Side-chain changes in a minibinder against a tetratricopeptide repeat protein

The binder covers a mostly helical surface of its target, a tetratricopeptide repeat protein, where aromatic and aliphatic side chains lie among histidines, charged residues and short loops. All structures and binding effects described here come from computation, and none is measured at the bench.

Target sequence: MAEIGRGMELGQRGERDAAREVFAGVWDRLGADGDPFHICALAHSMADVQDDPREELVWDLRALEAADLVSDERARLAGVASPVAAFYPSLHLNLGDVYRRLGEWDLARAHLARGLDAVGALGDDGYGQLIKGGLDRLAQRLAERSGEPLSGPPSGPPAEPTEVNGPASA

The starting binder, 78 residues long: PSARERAEAQLFEEMKAALEKAKRRHRAYDNGISADDVDDDDNAPLNEEQFEDVVAGLKFIISLTGFPVVMENFLSLL

Predicted starting complex, target first:
Amino acid sequence: MAEIGRGMELGQRGERDAAREVFAGVWDRLGADGDPFHICALAHSMADVQDDPREELVWDLRALEAADLVSDERARLAGVASPVAAFYPSLHLNLGDVYRRLGEWDLARAHLARGLDAVGALGDDGYGQLIKGGLDRLAQRLAERSGEPLSGPPSGPPAEPTEVNGPASA
Amino acid sequence: PSARERAEAQLFEEMKAALEKAKRRHRAYDNGISADDVDDDDNAPLNEEQFEDVVAGLKFIISLTGFPVVMENFLSLL
């Protein structure tokens, strides 16, 4: 788990190649039979540092699949106060956005719908508000059929346009 | 501040409080307090490996939101 945390720090600093190397090493050690919580966290974090949306999709799918195997008790032991059900709005949001960027409109809308169906697990806290905001922004982009890539690749969940050109309204 | 900025600040305070709790649980382990001596599993002592697992879990939760500023502020507490 500490190595996953180190990879996330590297990604946060913009050292994406180094982060991918760290995450690849952890992936090789975990294998398919590793701790599902570690697999979920690793796959999500690896998706965040991909430059190619096709590779990002592979890792986002792995994170979603691994979440199905995580128990609430396992998440609680890792300091996560919420149930695992609260992961799914974000995991589906990420898939919806990457499918949108790939021009897979039906799949993007399906994952938006699944993310919205899962929001009942979110509270009115900061986490829940940020994820609901992201789902709203994805819904808006799909309604507009924005298939055009953003000016740069998204470096994290598409819920927040913080990597874009500043805090202009809308 | 915008609604997003307020939610970011709230998430940071939630994660900071969770980190402080984890630090207290780790100090309890360092002071020799047994898991059997506490009534609440949420307050049971954390050994070093368990403490590191909690810190990485908190980082993961922040990363699910995709907001770099919250992660940056959280990392400054470590």
């Amino acid at each position: 788990m500490a190595e996953i945390g180190r990879g996330m720090e590297l990604g946060q600093r913009g050292e994406r190649d180094a982060a991918r190397e760290v995450f690849a090493g952890v992936w090789d050690r975990l294998g398919a039979d590793g701790d599902p919580f570690h697999i979920c966290a690793l796959a999500h974090s690896m998706a965040d540092v991909q430059d190619d949306p096709r590779e990002e999709l592979v890792w986002d799918l792995r994170a979603l699949e691994a979440a199905d195997l995580v128990s609430d008790e396992r998440a609680r032991l890792a300091g996560v106060a919420s149930p695992v059900a609260a992961f799914y709005p974000s995991l589906h949001l990420n898939l919806g956005d990457v499918y949108r960027r790939l021009g897979e409109w039906d799949l993007a809308r399906a994952h938006l719908a699944r993310g919205l169906d899962a929001v009942g697990a979110l509270g009115d806290d900061g986490y829940g508000q940020l994820i609901k905001g992201g789902l709203d922004r994805l819904a808006q982009r799909l309604a507009e059929r924005s298939g055009e890539p953003l000016s740069g690749p998204p470096s994290g969940p598409p819920a927040e346009p913080t990597e874009v050109n500043g805090p202009a309204s809308a | 501040p915008s609604a997003r900025e307020r939610a970011e600040a709230q998430l940071f305070e939630e994660m900071k409080a969770a980190l402080e709790k984890a630090k207290r649980r780790h100090r309890a382990y360092d002071n020799g307090i047994s898991a059997d001596d506490v009534d609440d599993d949420d307050n049971a002592p954390l050994n070093e490996e368990q403490f590191e697992d909690v810190v990485a879990g908190l980082k993961f939760i922040i990363s699910l939101t995709g907001f770099p500023v919250v992660m940056e502020n959280f990392l400054s507490l470590l």

Each variant is built on the working design, the best so far, and compared with it.

1. Ser63, in the binder's second helix, hydrogen-bonds to target His44 through both backbone and side chain. What does S63N do? It is predicted to be neutral and is not kept. Asn63 retains only the backbone bond, which suggests that the serine hydroxyl adds little.

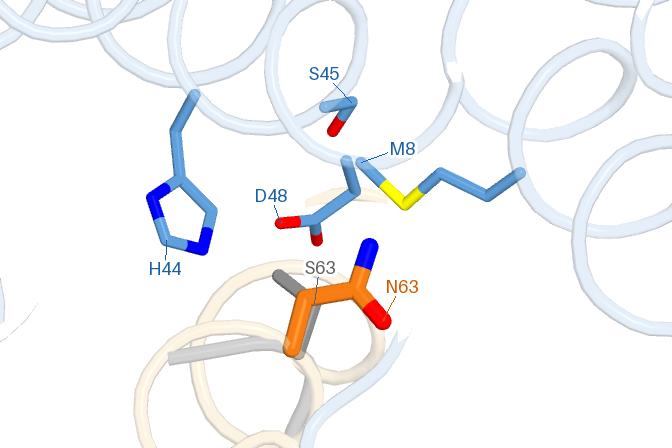
S63N is shown with the old side chain in gray, the new one in orange and target Met8, His44, Ser45 and Asp48 in blue. These views use one predicted model apiece and draw its polar contacts as dashes; the discussion ignores those that don't recur across predictions.

2. Binder Asp53, also in helix 2, forms a salt bridge with target Arg74 and a hydrogen bond with target His38. How does D53R fare? It ranks far worse and is dropped. The variant cannot be placed reliably on the target, so its contacts are unknown, but a positive charge facing Arg74 probably turns attraction into repulsion.

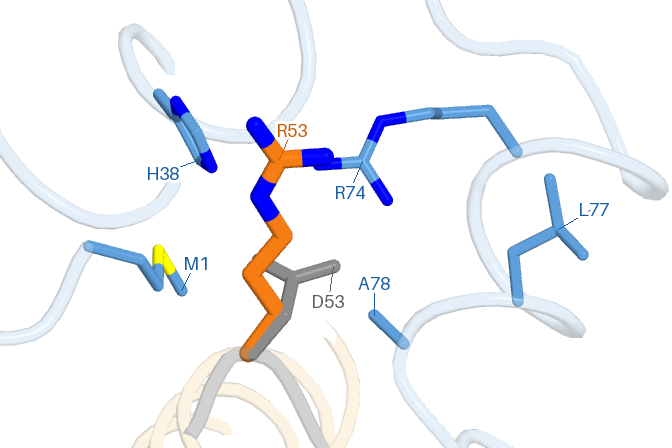
D53R is laid onto the earlier design's pose, beside target His38, Arg74 and Ala78.

3. Glu14, in binder helix 1, lies near the similarly charged target Asp125, while binder Ser63 bonds to target His44. What follows from E14H/S63A? Computed binding hardly moves, and the working design stands. His14 makes no lasting contact, and Ala63 keeps the backbone bond. The hydroxyl again looks dispensable, and removing the like charge brings no evident gain.

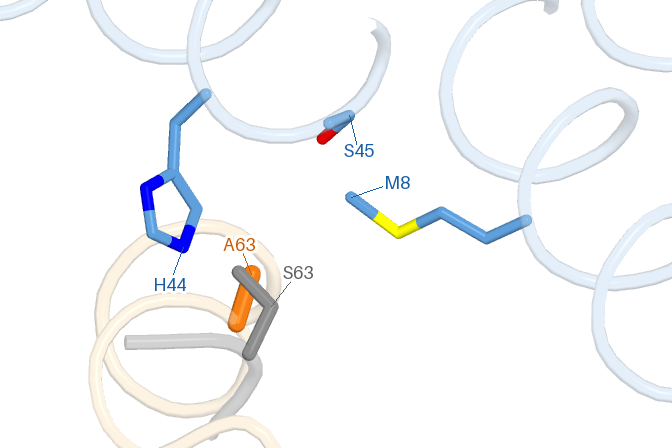
S63A appears with target Met8, His44 and Ser45.

4. Binder Glu72, in helix 3, only grazes target Gln12. What if it changes along with Glu14, the neighbor of target Asp125, in E14P/E72I? The variant ranks about the same and is set aside. Ile72 rests against Gln12, but binder Pro68 loses its backbone bond to that residue, and binder Gln10 stops packing against target Asp125 and Gly126. Gains and losses may cancel.

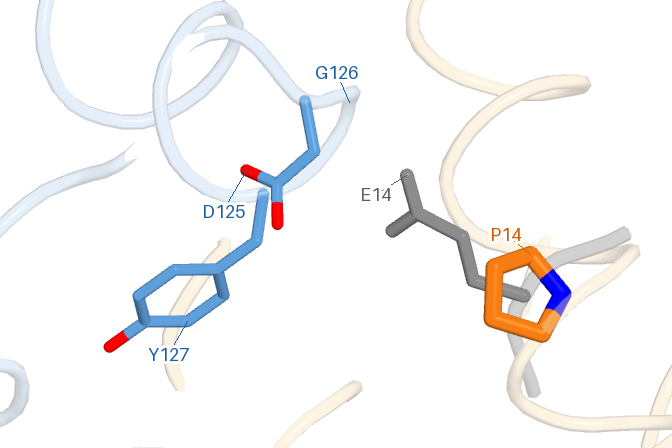
E14P is drawn near target Asp125, Gly126 and Tyr127.

5. In binder helix 2, Lys59 lies against target Met8 and pairs with target Glu9, while Asp53 engages target His38 and Arg74. Where does D53T/K59R rank? It is inferior by the score and is discarded. Arg59 keeps the salt bridge but leaves Met8, and Thr53 trades both polar partners for contact with target Ala78. Losing the acid is a plausible cause, though the mutations are not separated and contacts elsewhere also lapse.

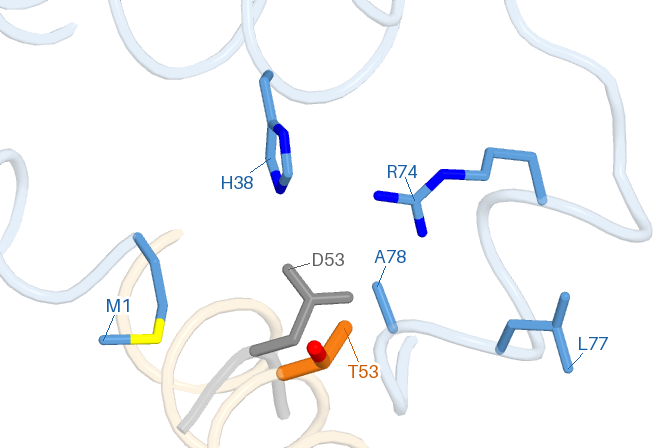
D53T is shown among target His38, Arg74, Leu77 and Ala78.

6. Binder Ile61, in helix 2, touches target Val80, Phe87 and Tyr127, and binder Glu14 still sits near target Asp125. What is the effect of E14Q/I61Q? Computed binding goes up, and this becomes the working design. Gln14 just brushes Asp125. Gln61 stays against Val80 and hydrogen-bonds to the backbone of target Gly79, while binder Gln10 gains a bond to the backbone of target Gly126. A polar side chain may suit the loop around Gly79. The earlier neutral variants involving position 14 point toward position 61, without isolating it.

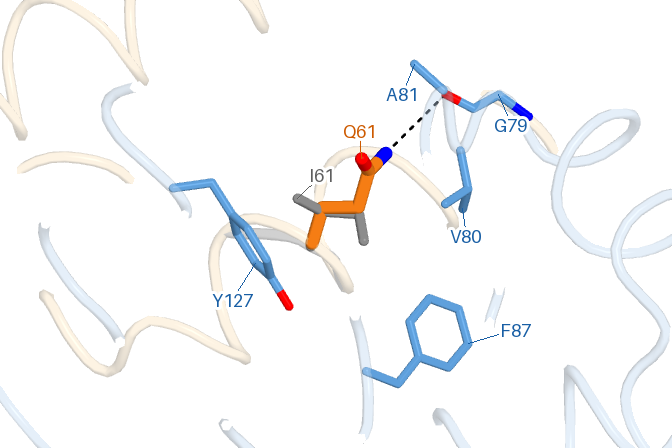
I61Q appears with target Gly79, Val80, Ala81, Phe87 and Tyr127.

7. Binder Phe60, in helix 2, nestles among target Phe37, Cys40, Ala41, His44 and Phe87, and binder Glu52 skims target Met1 and Ala2. How does E52D/F60S compare? It is predicted to be strongly deleterious and is not adopted. Asp52 has no stable partner, Ser60 scarcely reaches Ala41, and binder Gln61 loses its bond to target Gly79. Removing the ring from a largely hydrophobic pocket is the likeliest explanation, although F60S is not tested alone.

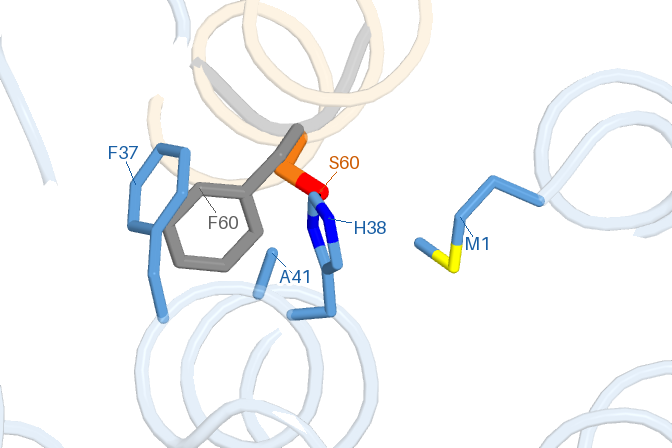
F60S is shown with the old binder laid onto the new pose, near target Phe37, His38 and Ala41.

8. Phe67, in the loop after binder helix 2, leans on target Leu130. What happens with F67A? The variant is superior by the score and is carried forward. Ala67 hardly meets Leu130, and binder Arg4 now approaches the similarly charged target Arg137. These contacts do not explain the gain.

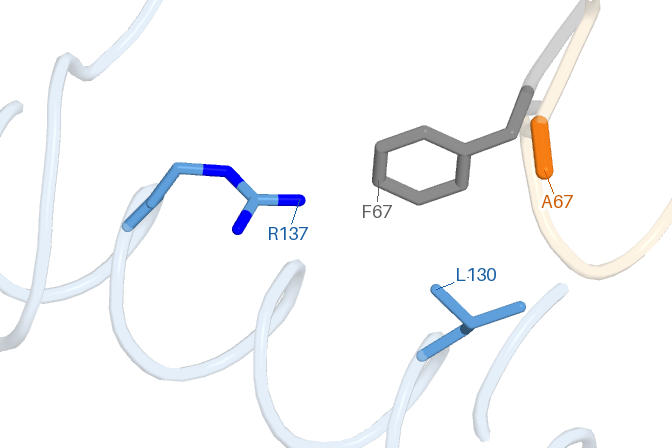
F67A is drawn beside target Leu130 and Arg137.

9. Binder loop residues Asp41 and Ala67 lightly touch target Arg76 and Leu130, respectively. Does D41E/A67S shift the ranking? It comes out about level, so neither mutation is kept here. Glu41 has no persistent contact, Ser67 still skims Leu130, and binder Thr65 loses touch with target Ile131. Position 67 seems to accept either small residue.

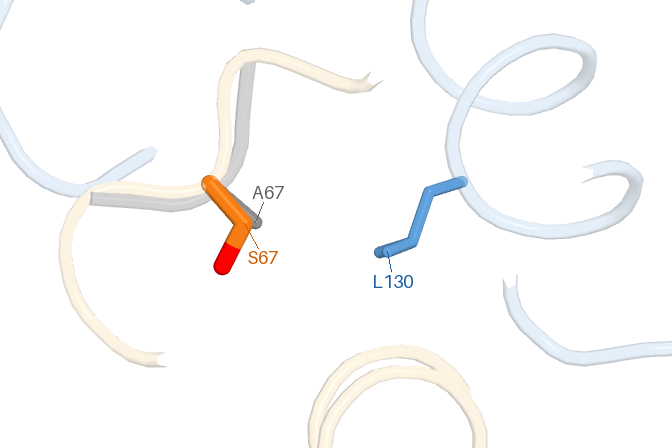
A67S is shown next to target Leu130.

10. Binder Ala56, in helix 2, rests on target Met1, and binder Asp41 grazes target Arg76. What comes of D41E/A56L? It ranks better and becomes the working design. Glu41 remains marginal at Arg76, while Leu56 packs against target Ile4. The larger hydrophobic side chain probably helps by reaching that helix, since D41E also appears in a neutral variant, but A56L is never tested alone.

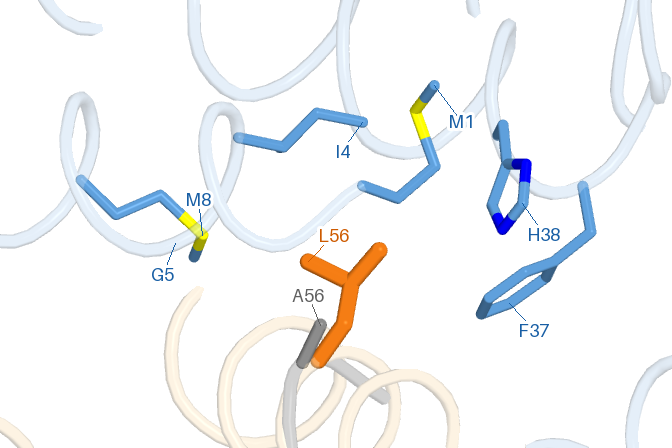
A56L appears among target Met1, Ile4, Met8 and Phe37.

11. In binder helix 1, Ala3 brushes target Gln129 and Glu8 lies against target Leu130. How does A3M/E8L perform? Computed binding is essentially unchanged, and the working design stays. Met3 and Leu8 repeat the old contacts, so extra hydrophobicity seems to offer little here.

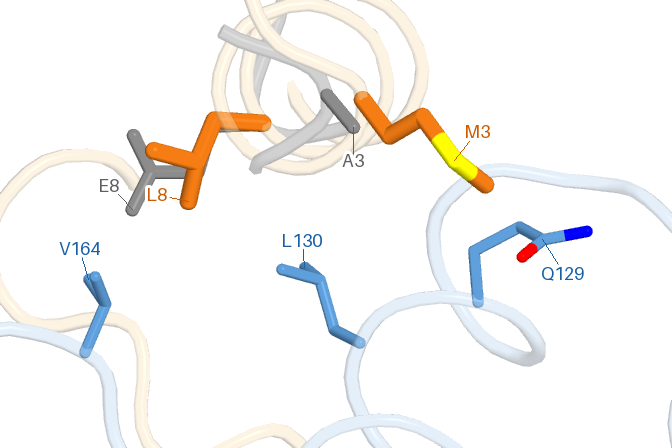
A3M/E8L is drawn with target Gln129, Leu130 and Val164.

12. Binder Arg4, in helix 1, touches target Leu130 near target Arg137, and binder Asp53 bonds to target His38 and Arg74. What does R4K/D53E do? The pair is predicted to be neutral and is not retained. Lys4 only grazes Leu130, and some contacts elsewhere disappear, including a salt bridge from binder Asp42 to target Arg76. Glu53 preserves both polar interactions. Given the arginine and threonine variants, negative charge appears to matter more here than length.

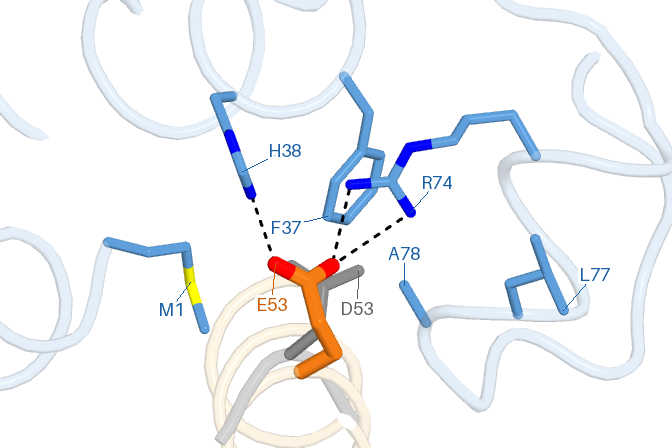
D53E is shown beside target His38, Arg74 and Ala78.

13. Binder Leu11, in helix 1, covers target Gly126, Tyr127 and Leu130, while binder Glu72 skims target Gln12. Where does L11Q/E72R land? It roughly ties with the working design, which remains in place. Gln11 keeps Gly126 and Leu130 but loses Tyr127, and Arg72 is as peripheral as the glutamate. Both positions look tolerant.

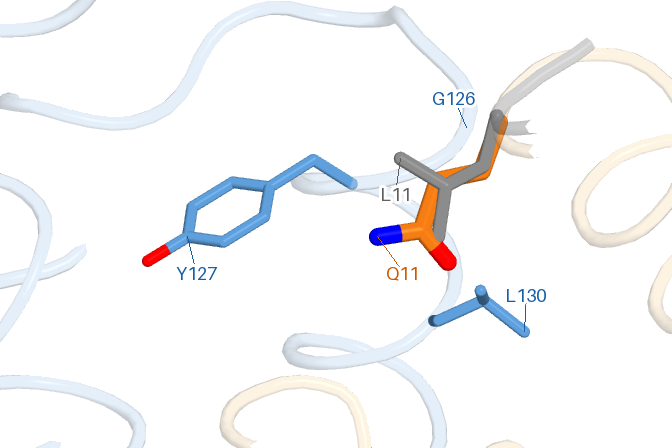
L11Q appears with target Gly126, Tyr127 and Leu130.

14. Binder Gln61 now bonds to the backbone of target Gly79 and Ala81 and touches target Val80. What is the result of Q61K? The ranking holds steady, and glutamine stays. Lys61 gives up those contacts and lies against target Tyr127. The loop hydrogen bonds therefore seem replaceable, and may not by themselves explain the gain in variant 6.

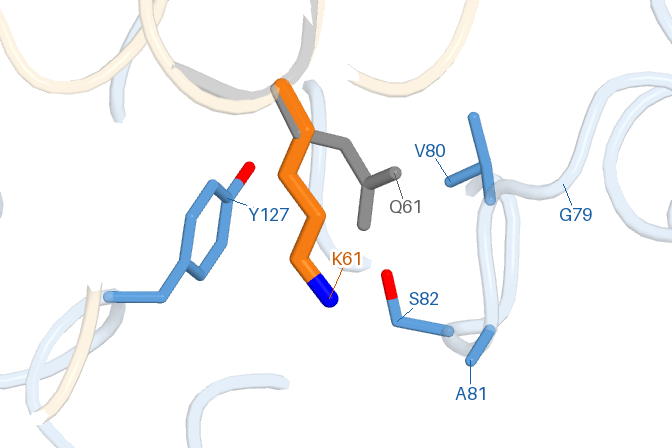
Q61K is drawn among target Gly79, Val80, Ala81 and Tyr127.

15. What if L11V shortens the binder leucine that meets target Gly126, Tyr127 and Leu130? Computed binding stays about the same, and the mutation is left out. Val11 keeps Gly126 and Tyr127 but no longer reaches Leu130. Binder Arg4 also loses Leu130, and binder Leu64 loses Tyr127, suggesting that this patch tolerates somewhat looser packing.

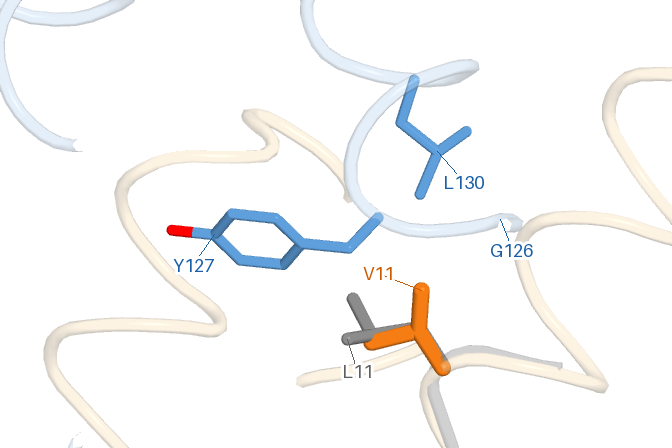
L11V is shown against target Gly126, Tyr127 and Leu130.

The best design overall is variant 10, which carries E14Q/D41E/A56L/I61Q/F67A. It ranks far better than the start, and its interface is predicted with confidence.

Its sequence: PSARERAEAQLFEQMKAALEKAKRRHRAYDNGISADDVDDEDNAPLNEEQFEDVVLGLKFQISLTGAPVVMENFLSLL

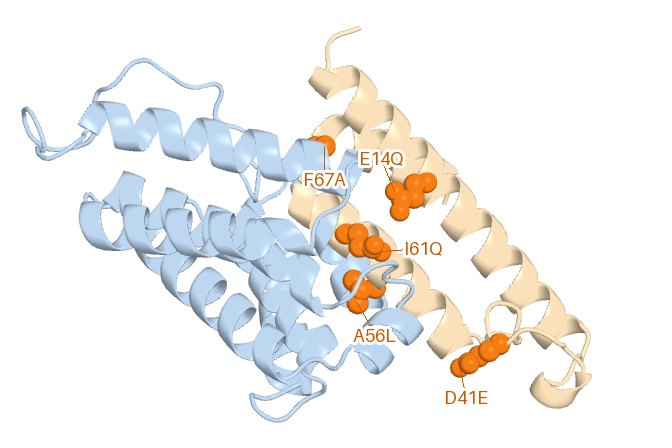
The whole final complex shows the target in pale blue and the binder in pale orange, with side chains that differ from the start as orange spheres.

The predictions favor an interface built around binder helix 2, with an acid, Asp or Glu, at position 53 facing target His38 and Arg74, and a large hydrophobic ring at 60 among target Phe37, Ala41, His44 and Phe87. They also favor a small residue at 67 and, on the evidence of paired mutations, leucine at 56 against target Ile4 and a long polar side chain at 61. Binder Leu64 and Thr65 pack into the neighboring surface around target Tyr127, but no substitution tests them. Binder positions 3, 4, 8, 11, 63 and 72 tolerate the replacements tried. The changes to avoid are a positive charge at 53, probably any loss of that acid or a small polar residue at 60, and a return to bulky phenylalanine at 67.